# Reading a nanobody's interface with ferrous iron transport protein A

The starting design is a 115-residue nanobody that sits across helices, a strand and adjoining loops of its target, ferrous iron transport protein A from Rheinheimera. Every structure and binding outcome here is a computer prediction, not a measurement.

Target sequence: MKTLWDMPRGQTAEIAAITQTLPQQIQQRLFEMGFEPGRALTCVQRGPFSGPVVVTVADCVYSLEQAIAREIHIRSS

Starting design: QLQLVESGGGLVQAGGSMRLSCAASRNIDFYLMGWHRQAPGKQRELVAKIFFGIPNYADSVKGRFTISRDNTKNTVYLQMNSLKVEDTAVYYCAAREWFERDPYWGQGTQVTVSS

Numbering is sequential along each chain, without an antibody scheme. All three binding loops, or CDRs, take part. The binder's F30 (CDR1), F51 and F52 (CDR2), and W98 and F99 (CDR3) cover a largely hydrophobic surface around the target's helices, while its K49 and R96 form salt bridges with target E65.

Each trial makes mutations in the template, meaning the best binder so far, and is compared with it.

## The aromatic residues facing the helices

Trial 1 changes W to Y at position 98 and F to G at position 99. W98 lies against target I26, R29, L30, M33, L64 and I68, and F99 against R29 and M33. Is binding preserved?

Prediction: No, it is reduced. The variant has no reliable pose, and neither mutation can be blamed separately.

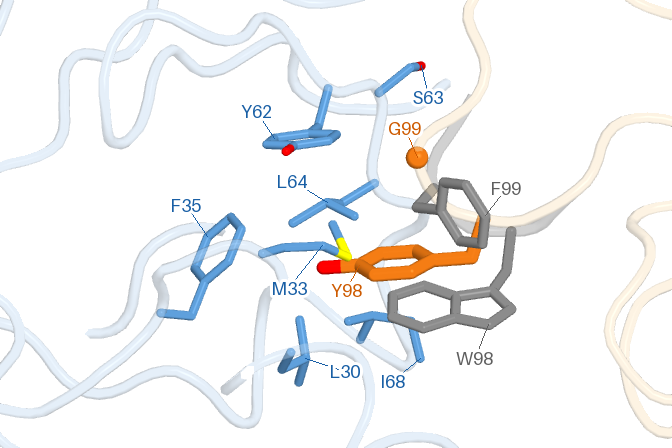
W to Y at position 98 and F to G at position 99, laid onto the template's pose, with old side chains gray, new ones orange and target residues, including L30, M33 and L64, blue. In every panel, a dashed line is a polar contact in that particular model; only those that persist from model to model count as bonds in the text.

Trial 2 changes W to Y at position 98 alone, amid the same target residues. Should this variant keep, gain or lose binding?

Prediction: It is likely to lose binding, even with F99 intact. Again the pose is uncertain, leaving no contacts to interpret.

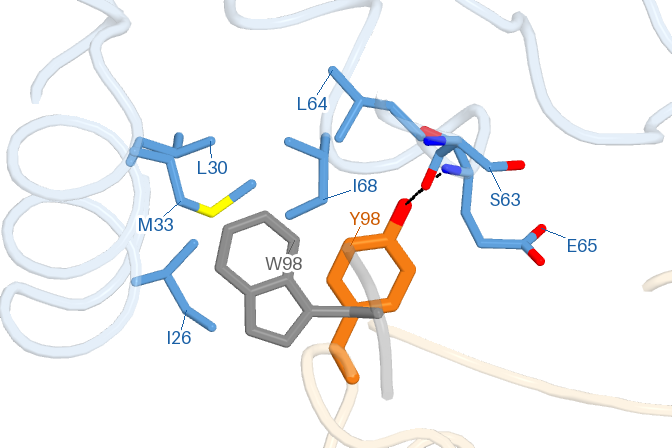
W to Y at position 98, near target I26, L30, M33 and I68.

Trial 3 changes F to Y at position 51 and R to E at position 101. F51 touches target E65, A67 and I68, and R101 touches target S63. Is the pair affinity-enhancing, affinity-reducing or neutral?

Prediction: Affinity-reducing. No dependable pose emerges. A buried hydroxyl or the reversed charge could be responsible, but their effects cannot be separated.

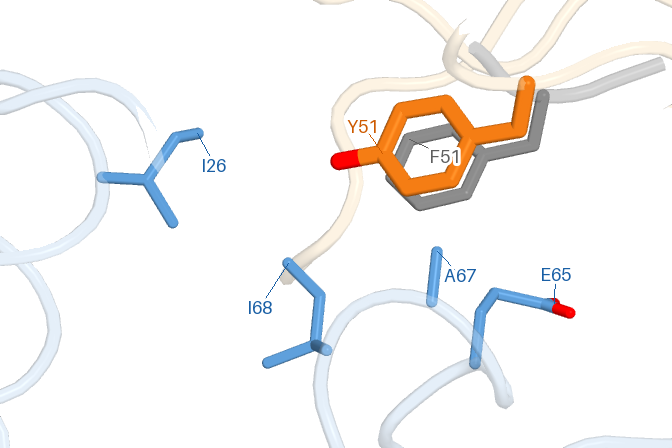
F to Y at position 51, beside target I26, E65, A67 and I68.

Trial 4 changes W to T at position 98, putting a small side chain where tryptophan spans the target's helices. Does binding survive?

Prediction: Yes, it is essentially preserved, and the starting design remains the template. T98 reaches only target I26 and I68, but the binder's F99 now meets I26 and L30, and its F52 meets I68. These neighbours may compensate by using the vacated space.

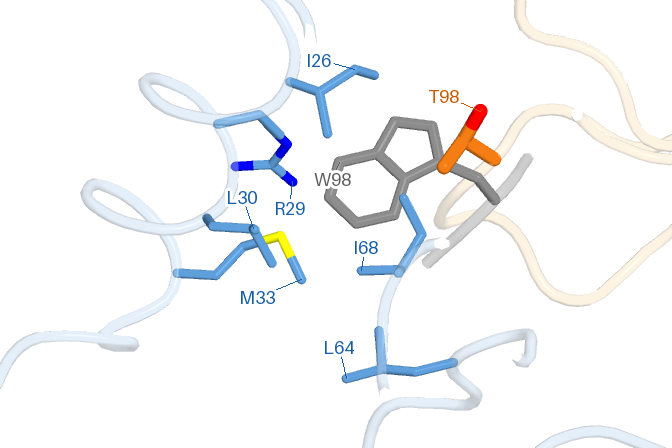
W to T at position 98, among target I26, R29, L30, M33, L64 and I68.

Trial 5 changes F to Y at position 99, adding a hydroxyl to the ring beside target R29 and M33. Would you expect binding to hold, rise or fall?

Prediction: It is likely to rise, and Y99 enters the template. It keeps those contacts, adds target Y62 and forms a backbone-to-backbone hydrogen bond with target S63, while binder F52 leaves target A67. Closer engagement of the strand may explain the gain, though that bond does not use the hydroxyl.

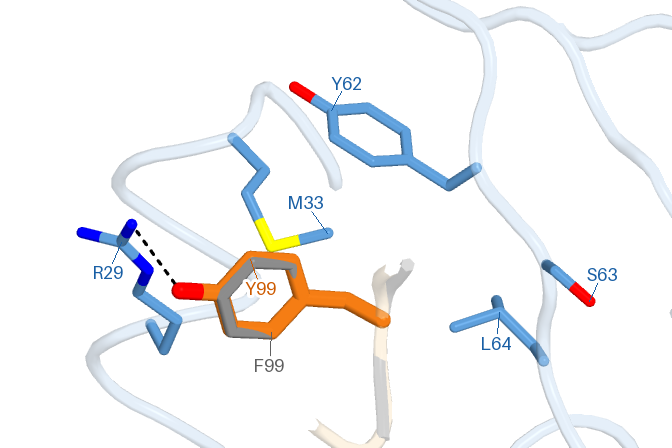
F to Y at position 99, with target R29, M33, Y62 and S63.

## The target's loops and strand

Trial 6 changes L to V at position 32 and N to R at position 56. L32 rests on target E65, and N56 on target F49. How would you classify the effect on affinity?

Prediction: Strongly affinity-enhancing, and both mutations are carried forward. V32 still touches E65, while R56 hydrogen-bonds to target Q66. The binder's K49 shifts its hydrogen bond from the backbone of target S50 to that of G51. Arginine's reach and valine's compactness may both help, but neither is tested alone.

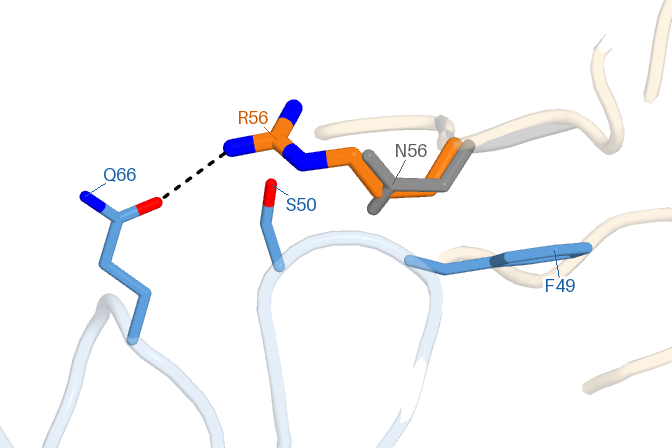
N to R at position 56, near target F49, S50 and Q66.

Trial 7 changes Y to R at position 57 and Y to H at position 99. Y57 only grazes target F49, whereas Y99 contacts target R29, M33, Y62 and S63. Is binding maintained?

Prediction: No, it is reduced. R57 remains peripheral, and binder R56 picks up target F49. H99 retains M33 and the backbone bond to S63 but loses R29 and Y62. The smaller ring may cover too little surface, although either mutation could contribute.

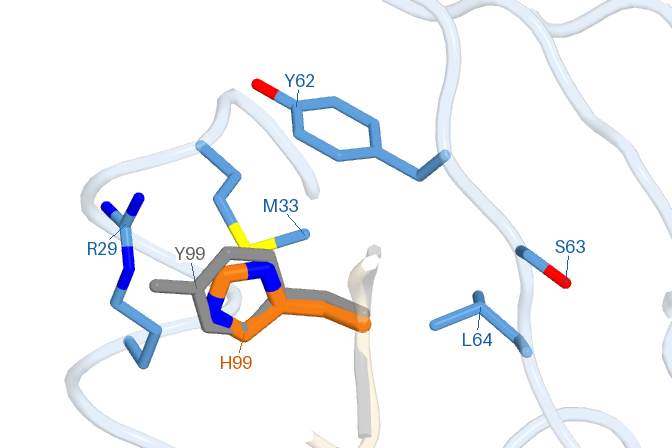
Y to H at position 99, with target R29, M33, Y62 and S63.

Trial 8 changes R to F at position 101, where arginine now lies along target V54, V61 and S63. Is binding expected to be kept, gained or lost?

Prediction: Some binding is likely to be lost. F101 adds target Y62 to those contacts, but the binder's K49, R96 and Y99 lose hydrogen bonds to the target's backbone. The rigid ring may nudge the binder out of alignment.

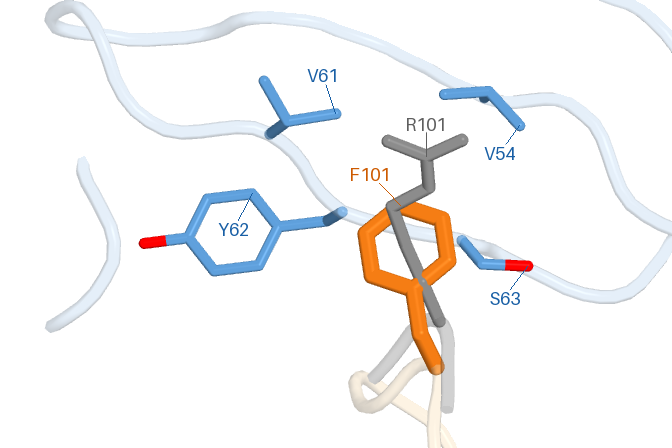
R to F at position 101, beside target V54, V61, Y62 and S63.

Trial 9 changes R to E at position 96. R96 hydrogen-bonds to the backbone and side chain of target S63 and pairs with target E65. Does this enhance affinity, reduce it or leave it alone?

Prediction: It reduces affinity greatly. E96 makes no lasting contact, and despite some new packing elsewhere, the binder's K49 and R56 lose their hydrogen bonds to target G51 and Q66. Repulsion from E65 probably unsettles this polar network.

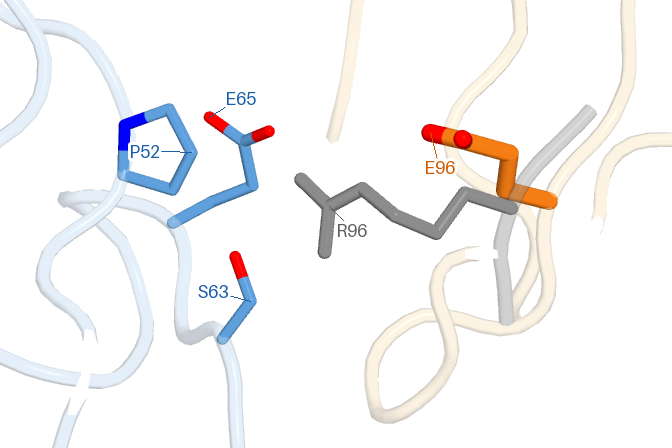
R to E at position 96, near target P52, S63 and E65.

## The helical surface and target E65

Trial 10 changes F to Y at position 30 and Y to F at position 99. F30 covers target P23, Q25 and I26, while Y99 meets target R29, M33, Y62 and S63. Is binding preserved?

Prediction: Yes, essentially, and the template stays. Both new residues keep the old contacts, suggesting that a hydroxyl matters little at either site.

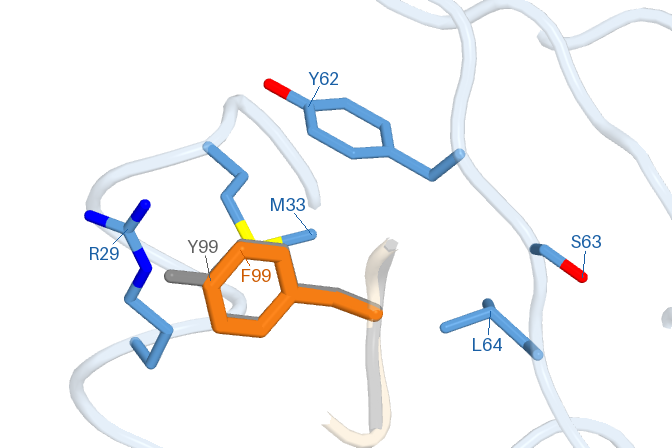
Y to F at position 99, with target R29, M33, Y62 and S63.

Trial 11 changes F to W at position 51, enlarging the ring that sits on target E65, A67 and I68. Should the variant keep, gain or lose binding?

Prediction: It is likely to lose a great deal. W51 touches target I26 and E65 but leaves A67 and I68. The binder's F30 and R101 also part from target P23 and V61, respectively. The larger ring probably cannot occupy phenylalanine's seat on the helix.

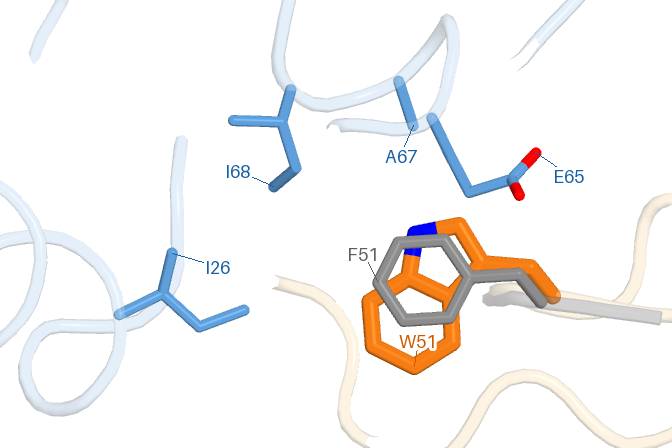
F to W at position 51, among target I26, E65, A67 and I68.

Trial 12 changes V to R at position 32, where valine touches target E65. Is this affinity-enhancing, affinity-reducing or neutral?

Prediction: Affinity-reducing. R32 forms a salt bridge with E65, so the contacts alone do not explain the loss. With the binder's K49 and R96 already serving that glutamate, another long, positive side chain may crowd the site.

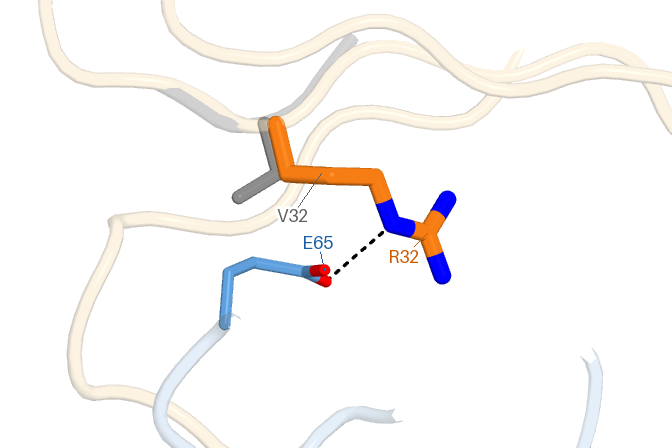
V to R at position 32, next to target E65.

Trial 13 changes W to F at position 98. In this template, W98 contacts target I26, R29, L30, L64 and I68. Does binding hold?

Prediction: No, it is sharply reduced. F98 touches the same residues, although binder K49 loses its hydrogen bond to target G51. These contacts hardly explain so large a drop. Since threonine is tolerated in the starting design, shape and the ability of neighbours to adjust may matter more than size.

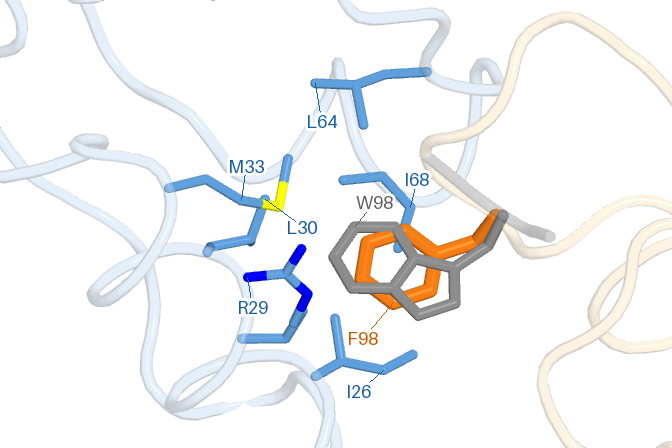
W to F at position 98, among target I26, R29, L30, L64 and I68.

Trial 14 changes W to R at position 98, replacing the same ring with a charged chain. Would you expect binding to hold, rise or fall?

Prediction: It is likely to fall steeply. The binder cannot be placed with confidence. One plausible cause is the cost of burying a charge among the target's leucines and isoleucines.

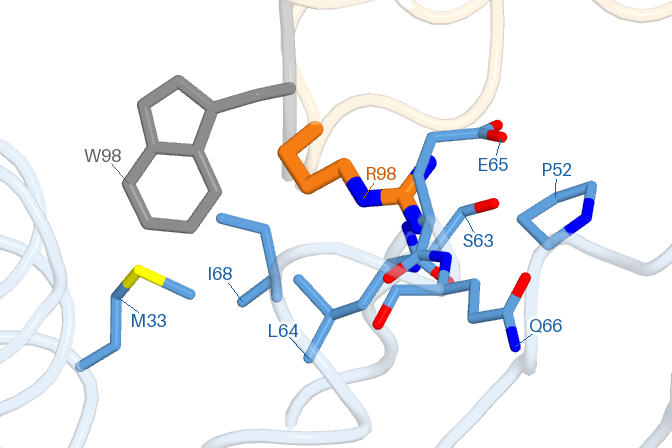
W to R at position 98, laid onto the template's pose near target M33, L64, E65 and I68.

## Along the strand from target V61 toward E65

Trial 15 changes only Y to F at position 99, where tyrosine contacts target R29, M33, Y62 and S63. How would you classify its effect on affinity?

Prediction: Neutral, so Y99 stays. F99 keeps the packing and the backbone bond. The advantage tyrosine shows in trial 5 therefore seems to depend on the surrounding design.

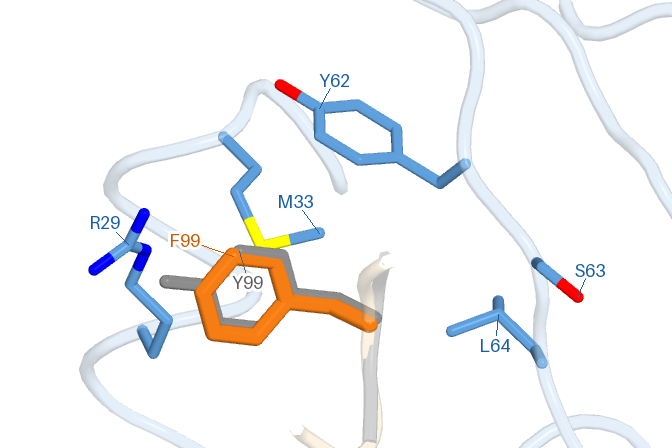
Y to F at position 99, beside target R29, M33, Y62 and S63.

Trial 16 changes R to V at position 101, shortening the side chain that lies over target V54, V61 and S63. Is binding preserved?

Prediction: Preserved and improved, and V101 joins the template. It nestles against target V61 and Y62, giving up V54 and S63. A compact hydrophobic residue appears to suit this strand better than arginine or phenylalanine, even though they reach more of it.

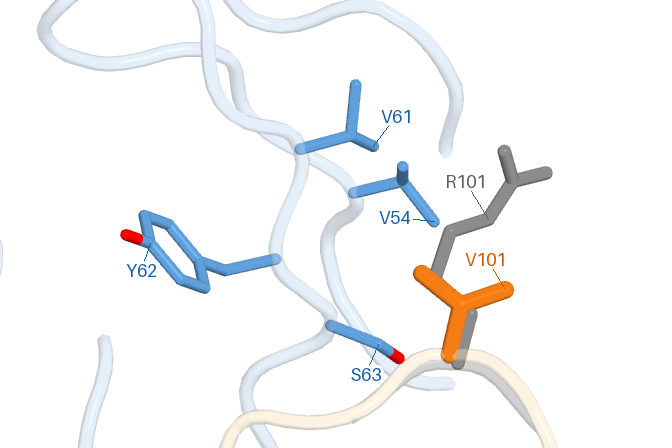
R to V at position 101, with target V54, V61, Y62 and S63.

Trial 17 changes V to Y at position 32, where valine still rests on target E65. Is the variant expected to keep, gain or lose binding?

Prediction: It is likely to lose binding heavily. Y32 touches E65, but the binder's F51 no longer does. Together with the arginine result, this suggests that position 32 has little room to spare.

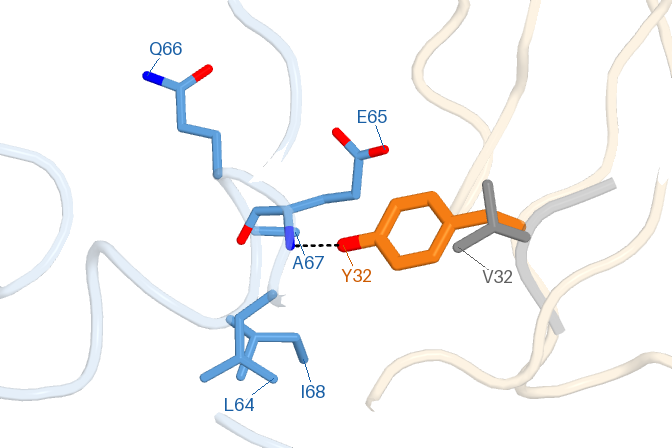
V to Y at position 32, near target E65, Q66, A67 and I68.

Trial 18 changes Y to F at position 99, now with V101 nearby in the binder. Y99 still meets target R29, M33, Y62 and S63. Is the mutation affinity-enhancing, affinity-reducing or neutral here?

Prediction: Neutral, leaving the template unchanged. F99 reproduces those contacts, and binder K49 gains packing against target E65. The hydroxyl again looks dispensable.

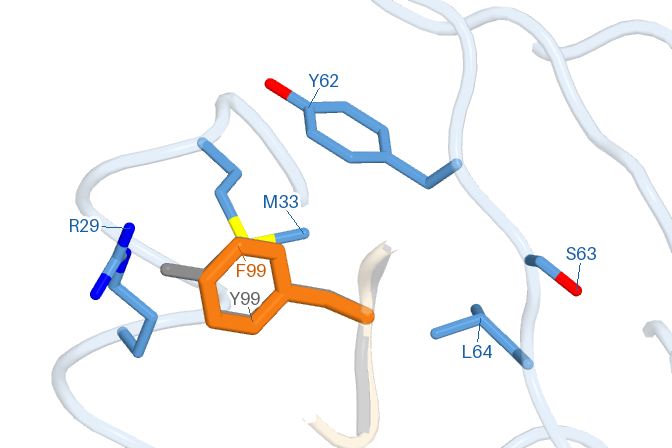
Y to F at position 99, among target R29, M33, Y62, S63 and L64.

Trial 19 changes F to G at position 30 and R to K at position 96. F30 covers target P23, Q25 and I26, while R96 links target S63 and E65. Is binding retained?

Prediction: No, it is reduced. G30 has no stable contact. K96 keeps the bond to the backbone of S63 but loses the side-chain bond and the salt bridge, while binder Y99 gains a hydrogen bond to target R29. The missing ring, lysine's more limited bonding or both could be responsible.

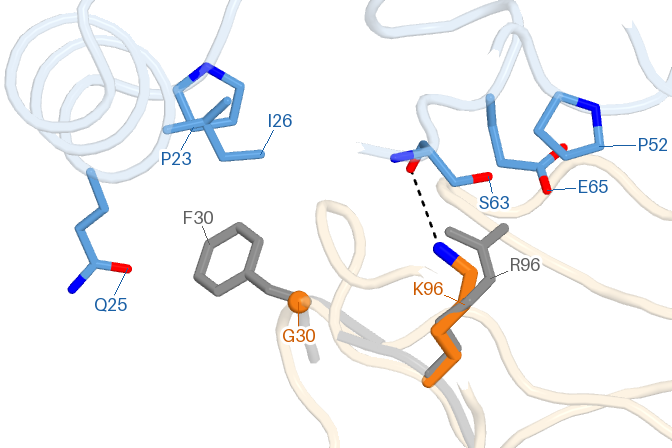
F to G at position 30 and R to K at position 96, with target P23, Q25, I26, S63 and E65.

## The whole interface

The best design overall comes from trial 16. It carries L to V at position 32, N to R at position 56, F to Y at position 99 and R to V at position 101. Its interface is modelled with confidence, and its predicted binding is far better than the starting design's.

Final design: QLQLVESGGGLVQAGGSMRLSCAASRNIDFYVMGWHRQAPGKQRELVAKIFFGIPRYADSVKGRFTISRDNTKNTVYLQMNSLKVEDTAVYYCAAREWYEVDPYWGQGTQVTVSS

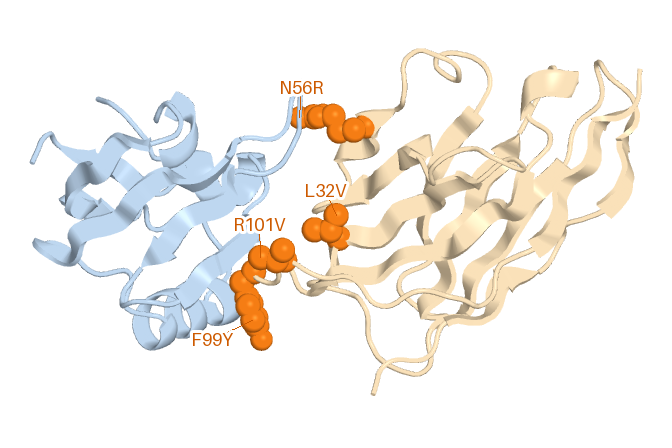
The final complex, with the target pale blue, the binder pale orange and the side chains that differ from the start as orange spheres.

The predictions favor a binder that covers the target's helices with aromatic residues at positions 30, 51, 52, 98 and 99. Phenylalanine suits position 51, while either phenylalanine or tyrosine appears to serve at 30 and, in the later templates, at 99. Tryptophan fares better at 98 than tyrosine, phenylalanine or arginine, although threonine roughly matches it in the starting design.

Beside that surface, the favored binder offers K49 and R96 to target E65, with R96 also bonding to target S63. It combines a compact V32 with an R56 that reaches target Q66, a benefit seen only as a pair, and sets a small hydrophobic residue against the strand at position 101. The predictions argue against a negative charge at 96, tryptophan at 51 and bulky side chains at 32 or 101, even when they add a contact.